Designing an antibody against a Solirubrobacterales glutaredoxin family protein

The target is a glutaredoxin family protein from Solirubrobacterales: MRTVVLYGREGCCLCEQARELLLRARARHPFELCERDIEQDEALHRAYLERIPVVTLDGVPAFELFVDEQELERLLGEPGGPRSSGPTQPGPAPAGPAPSPQAPRQ

The starting antibody Fv, numbered sequentially along each chain: VH: EVQLVESGGGLVQPGGSLRLSCAASGFTLSDYYIHWVRQAPGKGLEWVASIRRSVGRISYADSVKGRFTISADTSKNTAYLQMNSLRAEDTAVYYCARFAGFDPFGDDPEKEDYWGQGTLVTVSS VL: DIQMTQSPSSLSASVGDRVTITCRASQSVVGALAWYQQKPGSAPSLLIYSGVFLASGVPSRFSGSRSGTDFTLTISSLQPEDFATYYCQQFIYDGRATFGQGTKVEIK

Predicted structure:
Amino acid sequence: MRTVVLYGREGCCLCEQARELLLRARARHPFELCERDIEQDEALHRAYLERIPVVTLDGVPAFELFVDEQELERLLGEPGGPRSSGPTQPGPAPAGPAPSPQAPRQ
Amino acid sequence: EVQLVESGGGLVQPGGSLRLSCAASGFTLSDYYIHWVRQAPGKGLEWVASIRRSVGRISYADSVKGRFTISADTSKNTAYLQMNSLRAEDTAVYYCARFAGFDPFGDDPEKEDYWGQGTLVTVSS
Amino acid sequence: DIQMTQSPSSLSASVGDRVTITCRASQSVVGALAWYQQKPGSAPSLLIYSGVFLASGVPSRFSGSRSGTDFTLTISSLQPEDFATYYCQQFIYDGRATFGQGTKVEIK
């Protein structure tokens, strides 16, 4: 299960917008959503106050301030590094008896 | 104690193949991004590839894409770099590494990275 | 690819000097920039992660700062053991990791 962390605080309009985008994406791409309140830690508060929301995917930073929905969908739809050309890729063409590896997904 | 140990380096002719191993101890390798980073003699650091087995993420530098394959064996707690079609410019010390986490107070608040000592790959006629 | 432009490529300094090294990312790295020290014959050693946080066991004379896509490593009072090569490095989810070209700090 992939994990998405949203760093933000109460009263942050951009953080709420990011949360709504993340929840929409979760309907299409399963992941665990964890939220961190930066005001609960002085070091986080100092480092992130002017940068929130910050979104990490599997512990790696992906967005700050604004979440690009098309890019989020692209990142969540890829099993490997940056090989996607858009937010959602069409599935492989129709079945035949020819396997990919699982259509050798990387 | 967390350790990463590389092995499998050596001398190989251009066009040849070599498989590097990165054996991990003190943590479950598949739960982290494991990176291969190389350094040609007298040159800077160049990231090569990464894998996080638990989430199915693999990435390659453009300079090695199509020639190198990164993988991991969970039962042996070991990552691998299969290097094919080797060229003289692939000559380097190859390190495996686990980078520090992003958030000092998050789910894994480690403030440390871990690197192996490196294994030398020499590609020459 | 995200390019990391590090400067200067080398510098000469004396023990006790204040040293600054800069790294500019070609696009946002979400503050996910690390600084490494490397001595000849050794693997790199982490100094700063996420742009500003000191790694475990690193002396407080090292500090990191960020202004947008510009990152700075500062050594407030250079010590004999600080003569080494320094690299910045980024790793964000969309991209591949990249290192700066390196900065060699030499004794004057």

All structures and binding effects here are model predictions, and experiments might show something different.

1. The first mutant replaces Y to F at heavy position 33, Y to F at light 93 and D to N at light 94. Heavy Y33 rests against target V60, and light D94 has no steady partner. Light Y93 hydrogen bonds to target R2, D58 and the P61 backbone while nestling among L57, V60, A62 and L75. Is this an upgrade? No, a large predicted downgrade, with no dependable binding position. Losing the hydroxyl of light Y93 may matter, since phenylalanine cannot make side-chain hydrogen bonds, but the replacements are not separated.

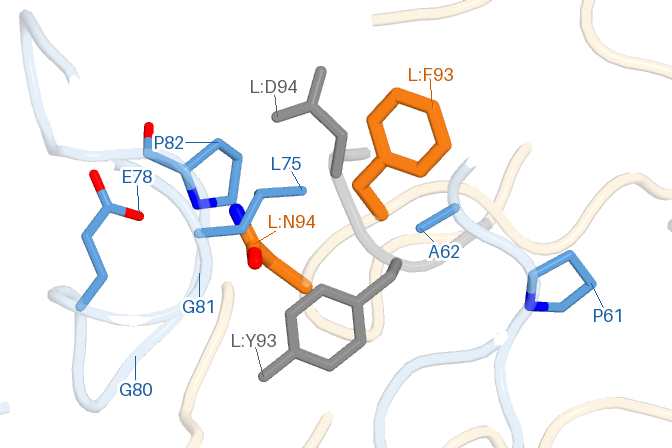
Y to F at light 93 and D to N at light 94, overlaid on the parent pose near target P61, A62 and L75, with old side chains gray, new ones orange and target residues blue. Dashes in these pictures mark polar contacts in a single prediction; some don't hold up in repeat predictions, and the text doesn't count them.

2. Are R to S at heavy 57, G to A at heavy 106 and G to V at light 31 tolerated without loss of affinity? Heavy R57 sits near the like charge of target R2, while heavy G106 grazes target R36 and light G31 grazes target R51. No, much predicted affinity is lost, and the model cannot place the antibody reliably. Removing a repulsion should help, so the cost may lie with the glycines, which allow tight turns and close approaches.

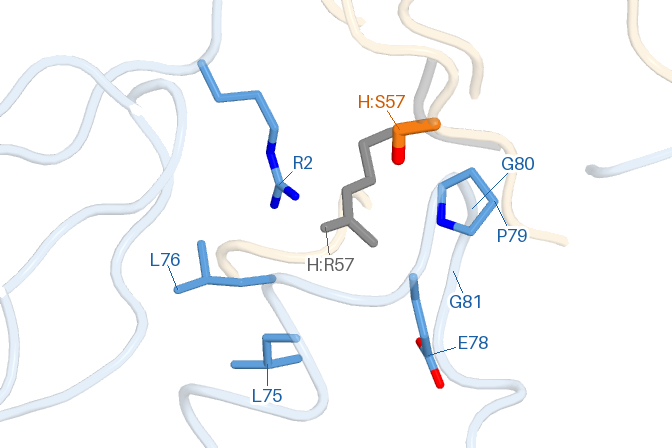
R to S at heavy 57, overlaid on the parent pose near target R2, P79 and G80.

3. Heavy Y33 touches target V60, heavy F102 lies across target Y48, V54, T56 and P61, and heavy D103 hydrogen bonds to target Y7. Would Y to I at position 33, F to L at 102 and D to G at 103 tighten or loosen the grip? Loosen it greatly, by prediction, leaving no clear pose. Two aromatic rings and a hydrogen-bonding group go at once, and any of these losses could be responsible.

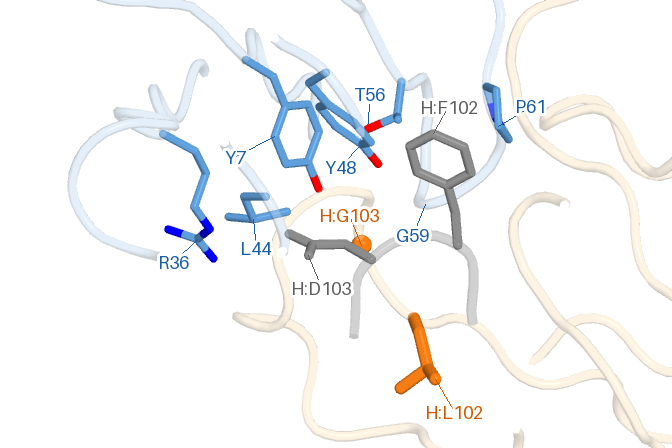
F to L at heavy 102 and D to G at heavy 103, overlaid on the parent pose near target Y7, Y48, T56 and P61.

4. Next come F to Q at heavy 102, I to M at light 92 and Y to W at light 93. Heavy F102 and light Y93 meet the target around P61, and light I92 brushes target V60 and P61. Is the combination an upgrade? No, the model predicts a steep downgrade and settles on no arrangement. Glutamine may be too polar for this largely nonpolar patch, or tryptophan too bulky for the tyrosine's niche.

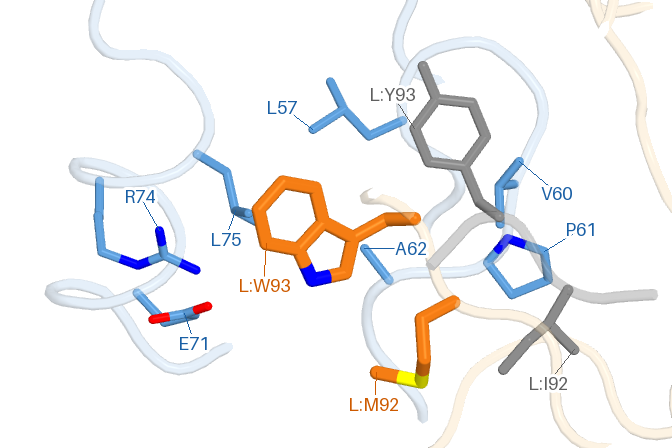
Y to W at light 93 and I to M at light 92, with target L57, V60, P61, A62 and L75.

5. Is G to L at light 31, where the glycine only skims target R51, tolerated on its own? No, predicted affinity is lost and the pose becomes uncertain. A residue with almost no contact can still matter: this loop probably needs glycine's small size or backbone freedom.

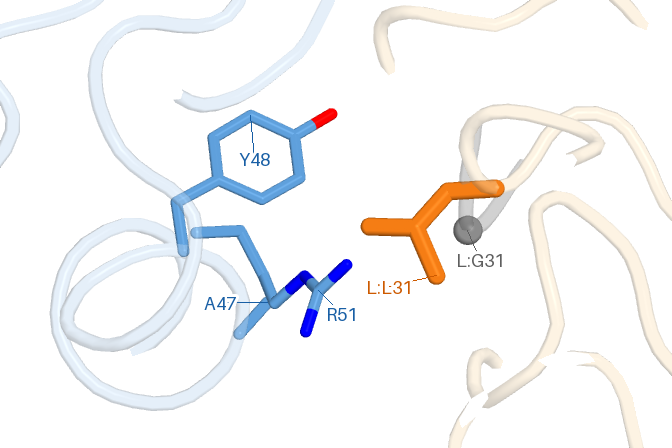
G to L at light 31, with target A47, Y48 and R51.

6. Heavy R57 holds its positive charge close to target R2. Would R to I at position 57 tighten or loosen the grip? Tighten it, the model predicts, and this mutant becomes the parent sequence. Heavy I57 leans on target P79 and G80. As the antibody resettles, light V30 and I92 reach target P87 and light D94 reaches target R83, though heavy F105 leaves target L44. The gain probably combines relief from repulsion with nonpolar contact that the serine in mutant 2 could scarcely offer.

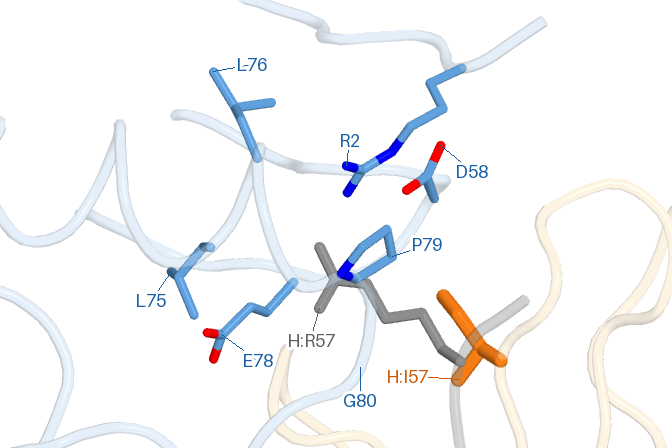
R to I at heavy 57, with target R2, D58, P79 and G80.

7. In the light chain, take G to L at position 31, G to A at 51 and A to V at 97, all sites without steady target contact in this parent. Is that an upgrade? No, a large predicted downgrade. Light L31 meets target P61 and E64, while the other two stay out of contact. The antibody moves: heavy F102 gains target Y7 and heavy F105 regains L44, but heavy I57 loses P79, light V30 loses F63 and light I92 loses P61. Given mutant 5, the leucine is the likeliest cause, perhaps displacing its neighbors.

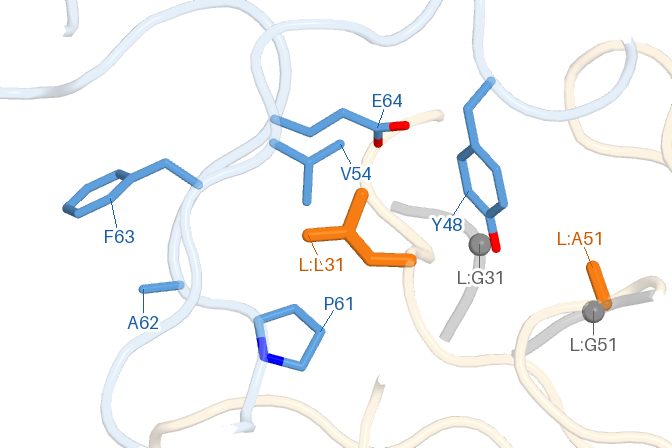
G to L at light 31 and G to A at light 51, with the parent overlaid on the new pose near target Y48, P61 and E64.

8. Heavy V55 sits against target D58. Is V to I at position 55 tolerated without loss of affinity? Probably not, though the predicted loss is uncertain. Isoleucine keeps the D58 contact, but a small rearrangement takes heavy I57 off target G80, and light V30 and I92 off target P87. In this parent, the extra carbon appears to gain nothing.

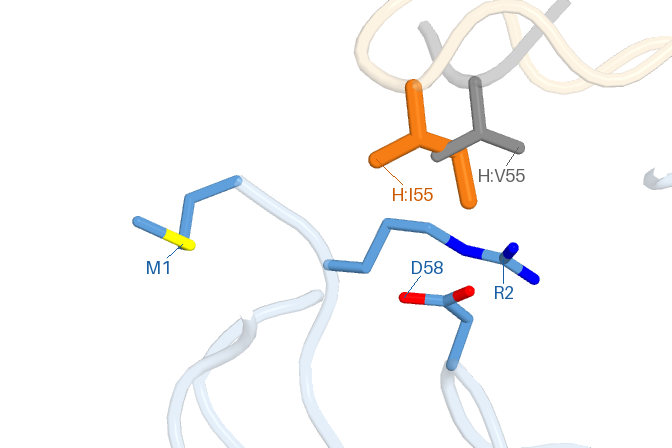
V to I at heavy 55, with target M1, R2 and D58.

9. Heavy R52 touches target D58 and hydrogen bonds to its backbone, heavy R53 has no regular partner, and light F91 contacts target V60. Would R to Y at heavy 52, R to P at heavy 53 and F to W at light 91 tighten or loosen the grip? The prediction is a tighter grip, so all three enter the parent sequence. Heavy Y52 stays against D58 without the hydrogen bond, heavy I57 now touches D58 too, and light W91 still meets V60. Heavy P53 makes no steady contact. Less positive charge near target R2, a stiffer loop or a broader ring could each contribute.

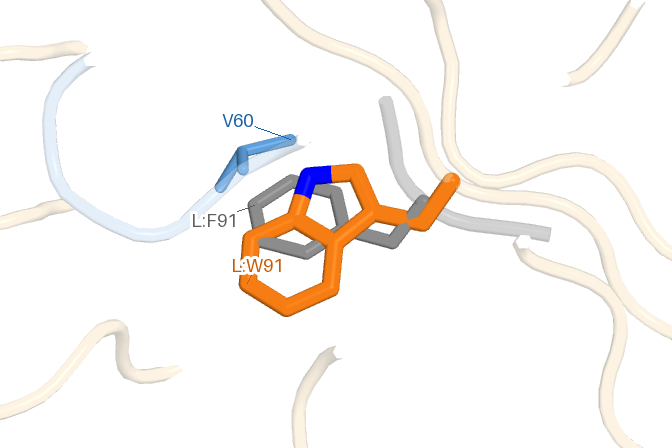
F to W at light 91, with target V60.

10. Is it an upgrade to combine V to I at heavy 55, G to L at light 31 and A to V at light 97? Heavy V55 now touches target R2 and D58, and neither light residue has a steady contact. No, it is predicted to be a major downgrade. Heavy I55 keeps only D58, and light L31 again presses on target P61 and E64. In the adjusted pose, light S50 and F53 gain target Y48 and L44, respectively, but heavy Y52 loses D58, heavy I57 loses P79 and light S28 loses its hydrogen bond to E64. Suspicion again falls on the leucine.

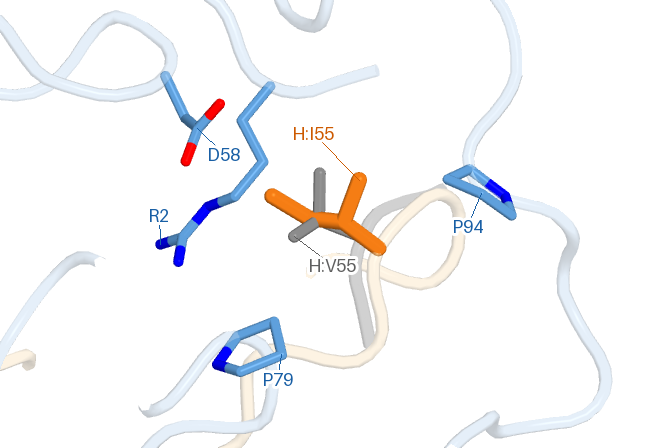
V to I at heavy 55, with the parent overlaid on the new pose near target R2, D58 and P79.

11. Heavy F102 covers target V54, T56 and P61, light I92 also touches P61, and light G31 has no lasting contact. Are F to H at heavy 102, G to E at light 31 and I to M at light 92 tolerated? No, predicted affinity falls sharply, with no trustworthy pose. Histidine keeps a ring but makes it smaller and more polar, and glutamate adds bulk and charge where leucine already fares poorly. Either could explain the result.

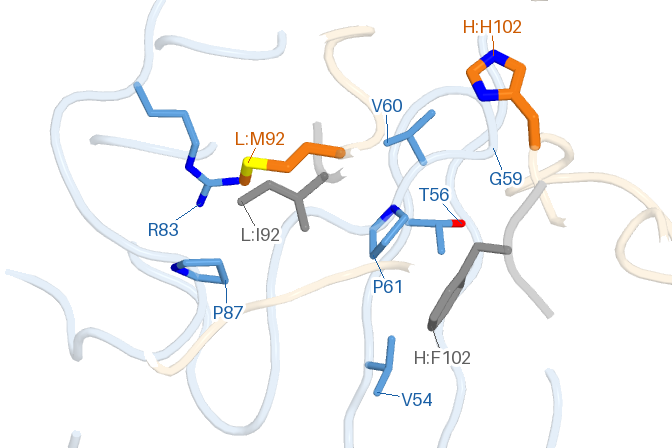
F to H at heavy 102 and I to M at light 92, overlaid on the parent pose near target V54, T56 and P61.

12. Would V to I at heavy 55, G to A at light 51 and A to V at light 97 tighten or loosen the grip? Of the old residues, only heavy V55 steadily touches the target, at R2 and D58. Tighten it, according to the model, and all three join the parent sequence. Heavy I55 contacts D58, light S28 gains a hydrogen bond to target T88, and heavy Y52 leaves D58. The new light residues still make no steady contact, so the interface does not readily explain the gain. Each replacement has appeared in a poorer mutant, which shows how much context matters. Compared with mutant 10, this one keeps light G31 and adds light A51.

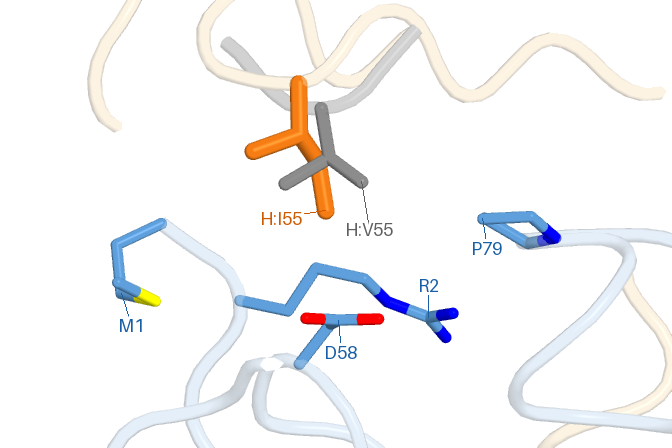
V to I at heavy 55, with target R2, D58 and P79.

13. Heavy Y33 now hydrogen bonds to the backbone of target D58 as well as touching V60. Heavy I57 lies against target D58 and P79, and light G95 brushes target G80. Are Y to F at heavy 33, I to Y at heavy 57 and G to A at light 95 an upgrade? No, a predicted downgrade. Heavy F33 keeps V60 but loses the hydrogen bond, heavy Y57 trades D58 for G80, and light A95 has no steady contact. The antibody slides, gaining contacts with target Y48 but losing others with L49, P87 and the G80 backbone, and light D94 nears the like charge of target E71. The missing hydroxyl at heavy 33 is one plausible cause among several.

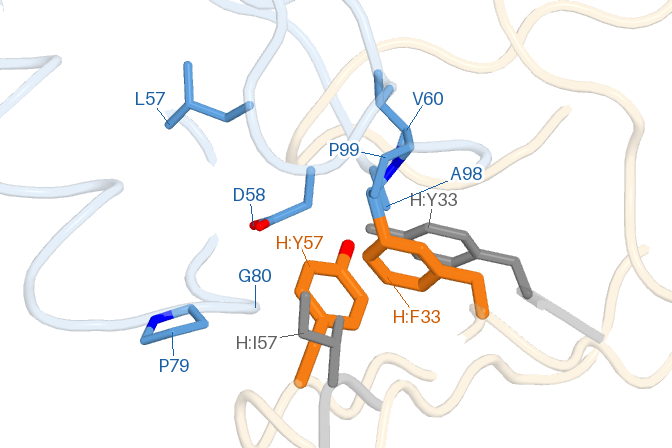
I to Y at heavy 57 and Y to F at heavy 33, with target D58, V60, P79 and G80.

14. Heavy P104 touches target Y7 and L49. Heavy F105 touches target Y7, R36, I38 and L49, with a backbone hydrogen bond to R46, and heavy D107 forms salt bridges with target R36 and R46. Are P to I at position 104, F to L at 105 and D to E at 107 tolerated? Yes, with predicted affinity about unchanged, and the parent sequence stays. Heavy I104 meets Y7, Y48 and V54, while heavy L105 keeps Y7, R36 and I38 and moves its hydrogen bond to target H45. Heavy E107 retains the R36 bridge but loses R46 and approaches the like charge of target D41. Gains and losses seem to cancel when nonpolar and acidic character are preserved.

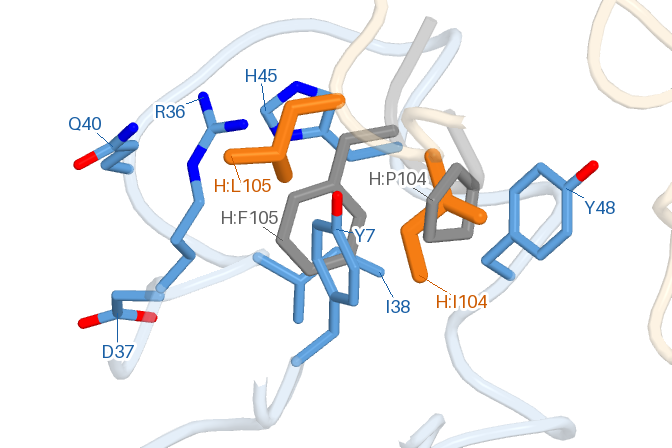
F to L at heavy 105 and P to I at heavy 104, with target Y7, R36, I38, H45 and Y48.

15. Would F to I at heavy 102 alone, where the ring spans target V54, T56 and P61, tighten or loosen the grip? Loosen it, and by a wide predicted margin. The antibody adopts another binding position, with heavy I102 only grazing target G59. Being nonpolar is apparently not enough: the patch seems to need a broad, flat, hydrophobic ring. That also fits the mutants carrying leucine, glutamine or histidine here.

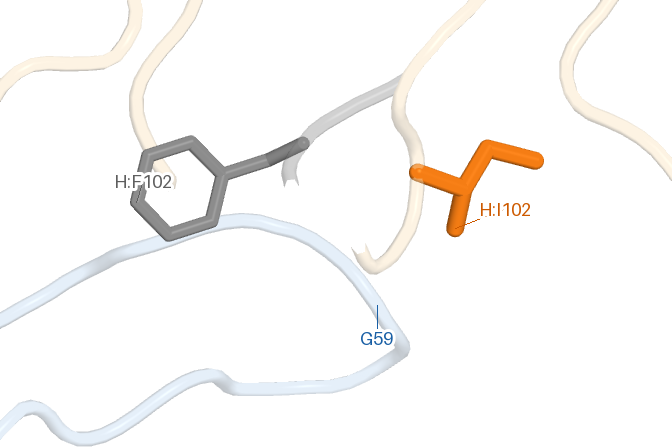
F to I at heavy 102, with the parent overlaid on the new pose near target G59.

16. Heavy Y33 engages target D58 and V60, heavy I55 touches D58, and heavy F105 sits among target Y7, R36, I38 and L49. Are Y to N at position 33, I to F at 55 and F to L at 105 an upgrade? No, a severe predicted downgrade, without a credible pose. Leucine at 105 is accommodated in mutant 14, which points tentatively to the other two. Asparagine lacks tyrosine's reach, and phenylalanine may crowd D58.

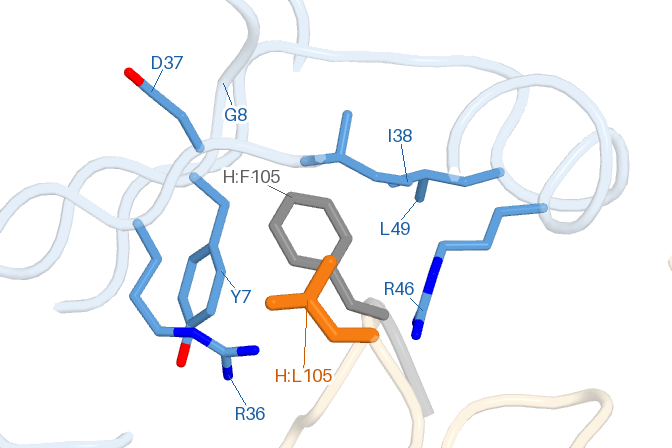
F to L at heavy 105, overlaid on the parent pose near target Y7, R36, I38 and L49.

17. Light V30 contacts target V54, P61, F63, E64 and P87, light A32 touches P61, and heavy F105 lies by target Y7 and I38. Are V to G at light 30, A to G at light 32 and F to L at heavy 105 tolerated? No, the model expects a loss of affinity. The antibody docks differently, with light G30 and G32 just skimming E64 and P61, and heavy L105 grazing target V5 and C34. The glycines probably remove useful packing and make the loop more flexible.

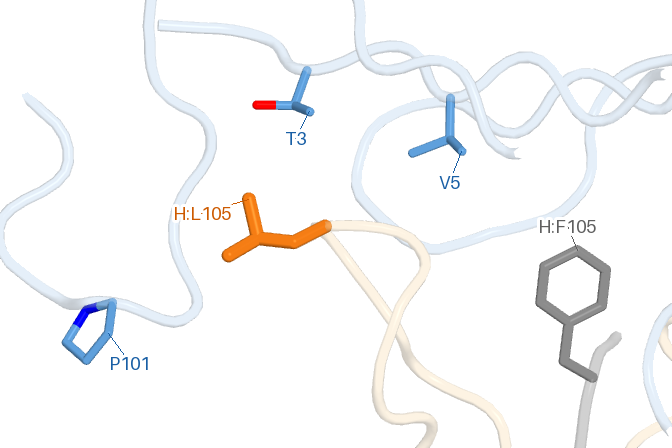
F to L at heavy 105, with the parent overlaid on the new pose near target T3 and V5.

18. Heavy G106 brushes target R46, light V30 fits beside target P61 and F63, and light V52 touches target Y48. Would G to Y at heavy 106, V to N at light 30 and V to T at light 52 tighten or loosen the grip? Loosen it markedly, the model predicts, and no convincing pose emerges. Two nonpolar contacts turn polar while a large ring replaces a glycine, so the blame cannot be assigned.

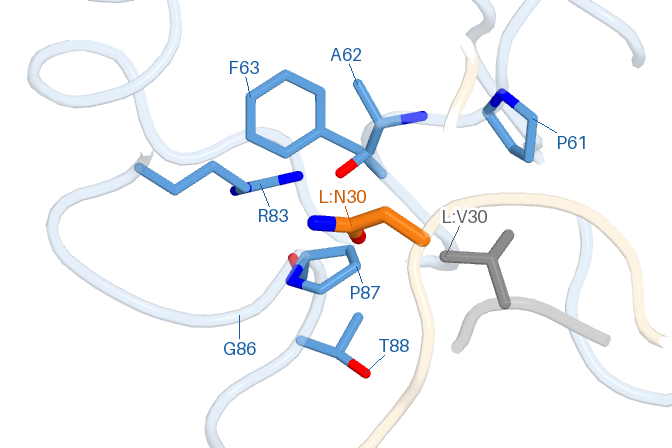
V to N at light 30, overlaid on the parent pose near target P61, F63 and P87.

The best design is mutant 12, which carries the replacements from mutants 6 and 9 and is predicted to bind far better than the start: VH: EVQLVESGGGLVQPGGSLRLSCAASGFTLSDYYIHWVRQAPGKGLEWVASIYPSIGIISYADSVKGRFTISADTSKNTAYLQMNSLRAEDTAVYYCARFAGFDPFGDDPEKEDYWGQGTLVTVSS VL: DIQMTQSPSSLSASVGDRVTITCRASQSVVGALAWYQQKPGSAPSLLIYSAVFLASGVPSRFSGSRSGTDFTLTISSLQPEDFATYYCQQWIYDGRVTFGQGTKVEIK

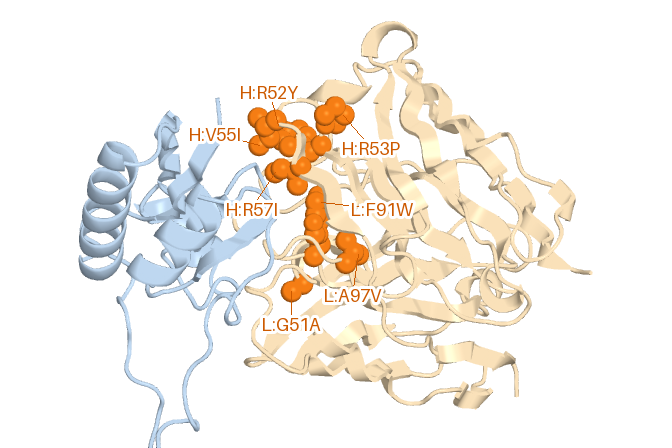
The final complex, with the target pale blue, the antibody pale orange and side chains that differ from the start as orange spheres.

The predictions favor covering the largely nonpolar target surface around V54, V60, P61 and F63. That calls for phenylalanine at heavy 102, a compact hydrophobic residue at light 30 and an aromatic ring at light 91. They also favor keeping tyrosines at heavy 33 and light 93, which combine packing with hydrogen bonds around target D58, although neither is tested alone.

Near target R2 and P79, isoleucine is preferred to arginine at heavy 57. On the Y7 and R36 side there seems to be more latitude, with nonpolar residues at heavy 104 and 105 and an acid at heavy 107. The clearest things to avoid are positive charge beside target R2, loss of the ring at heavy 102 and a bulky replacement for light G31, even when it adds contacts.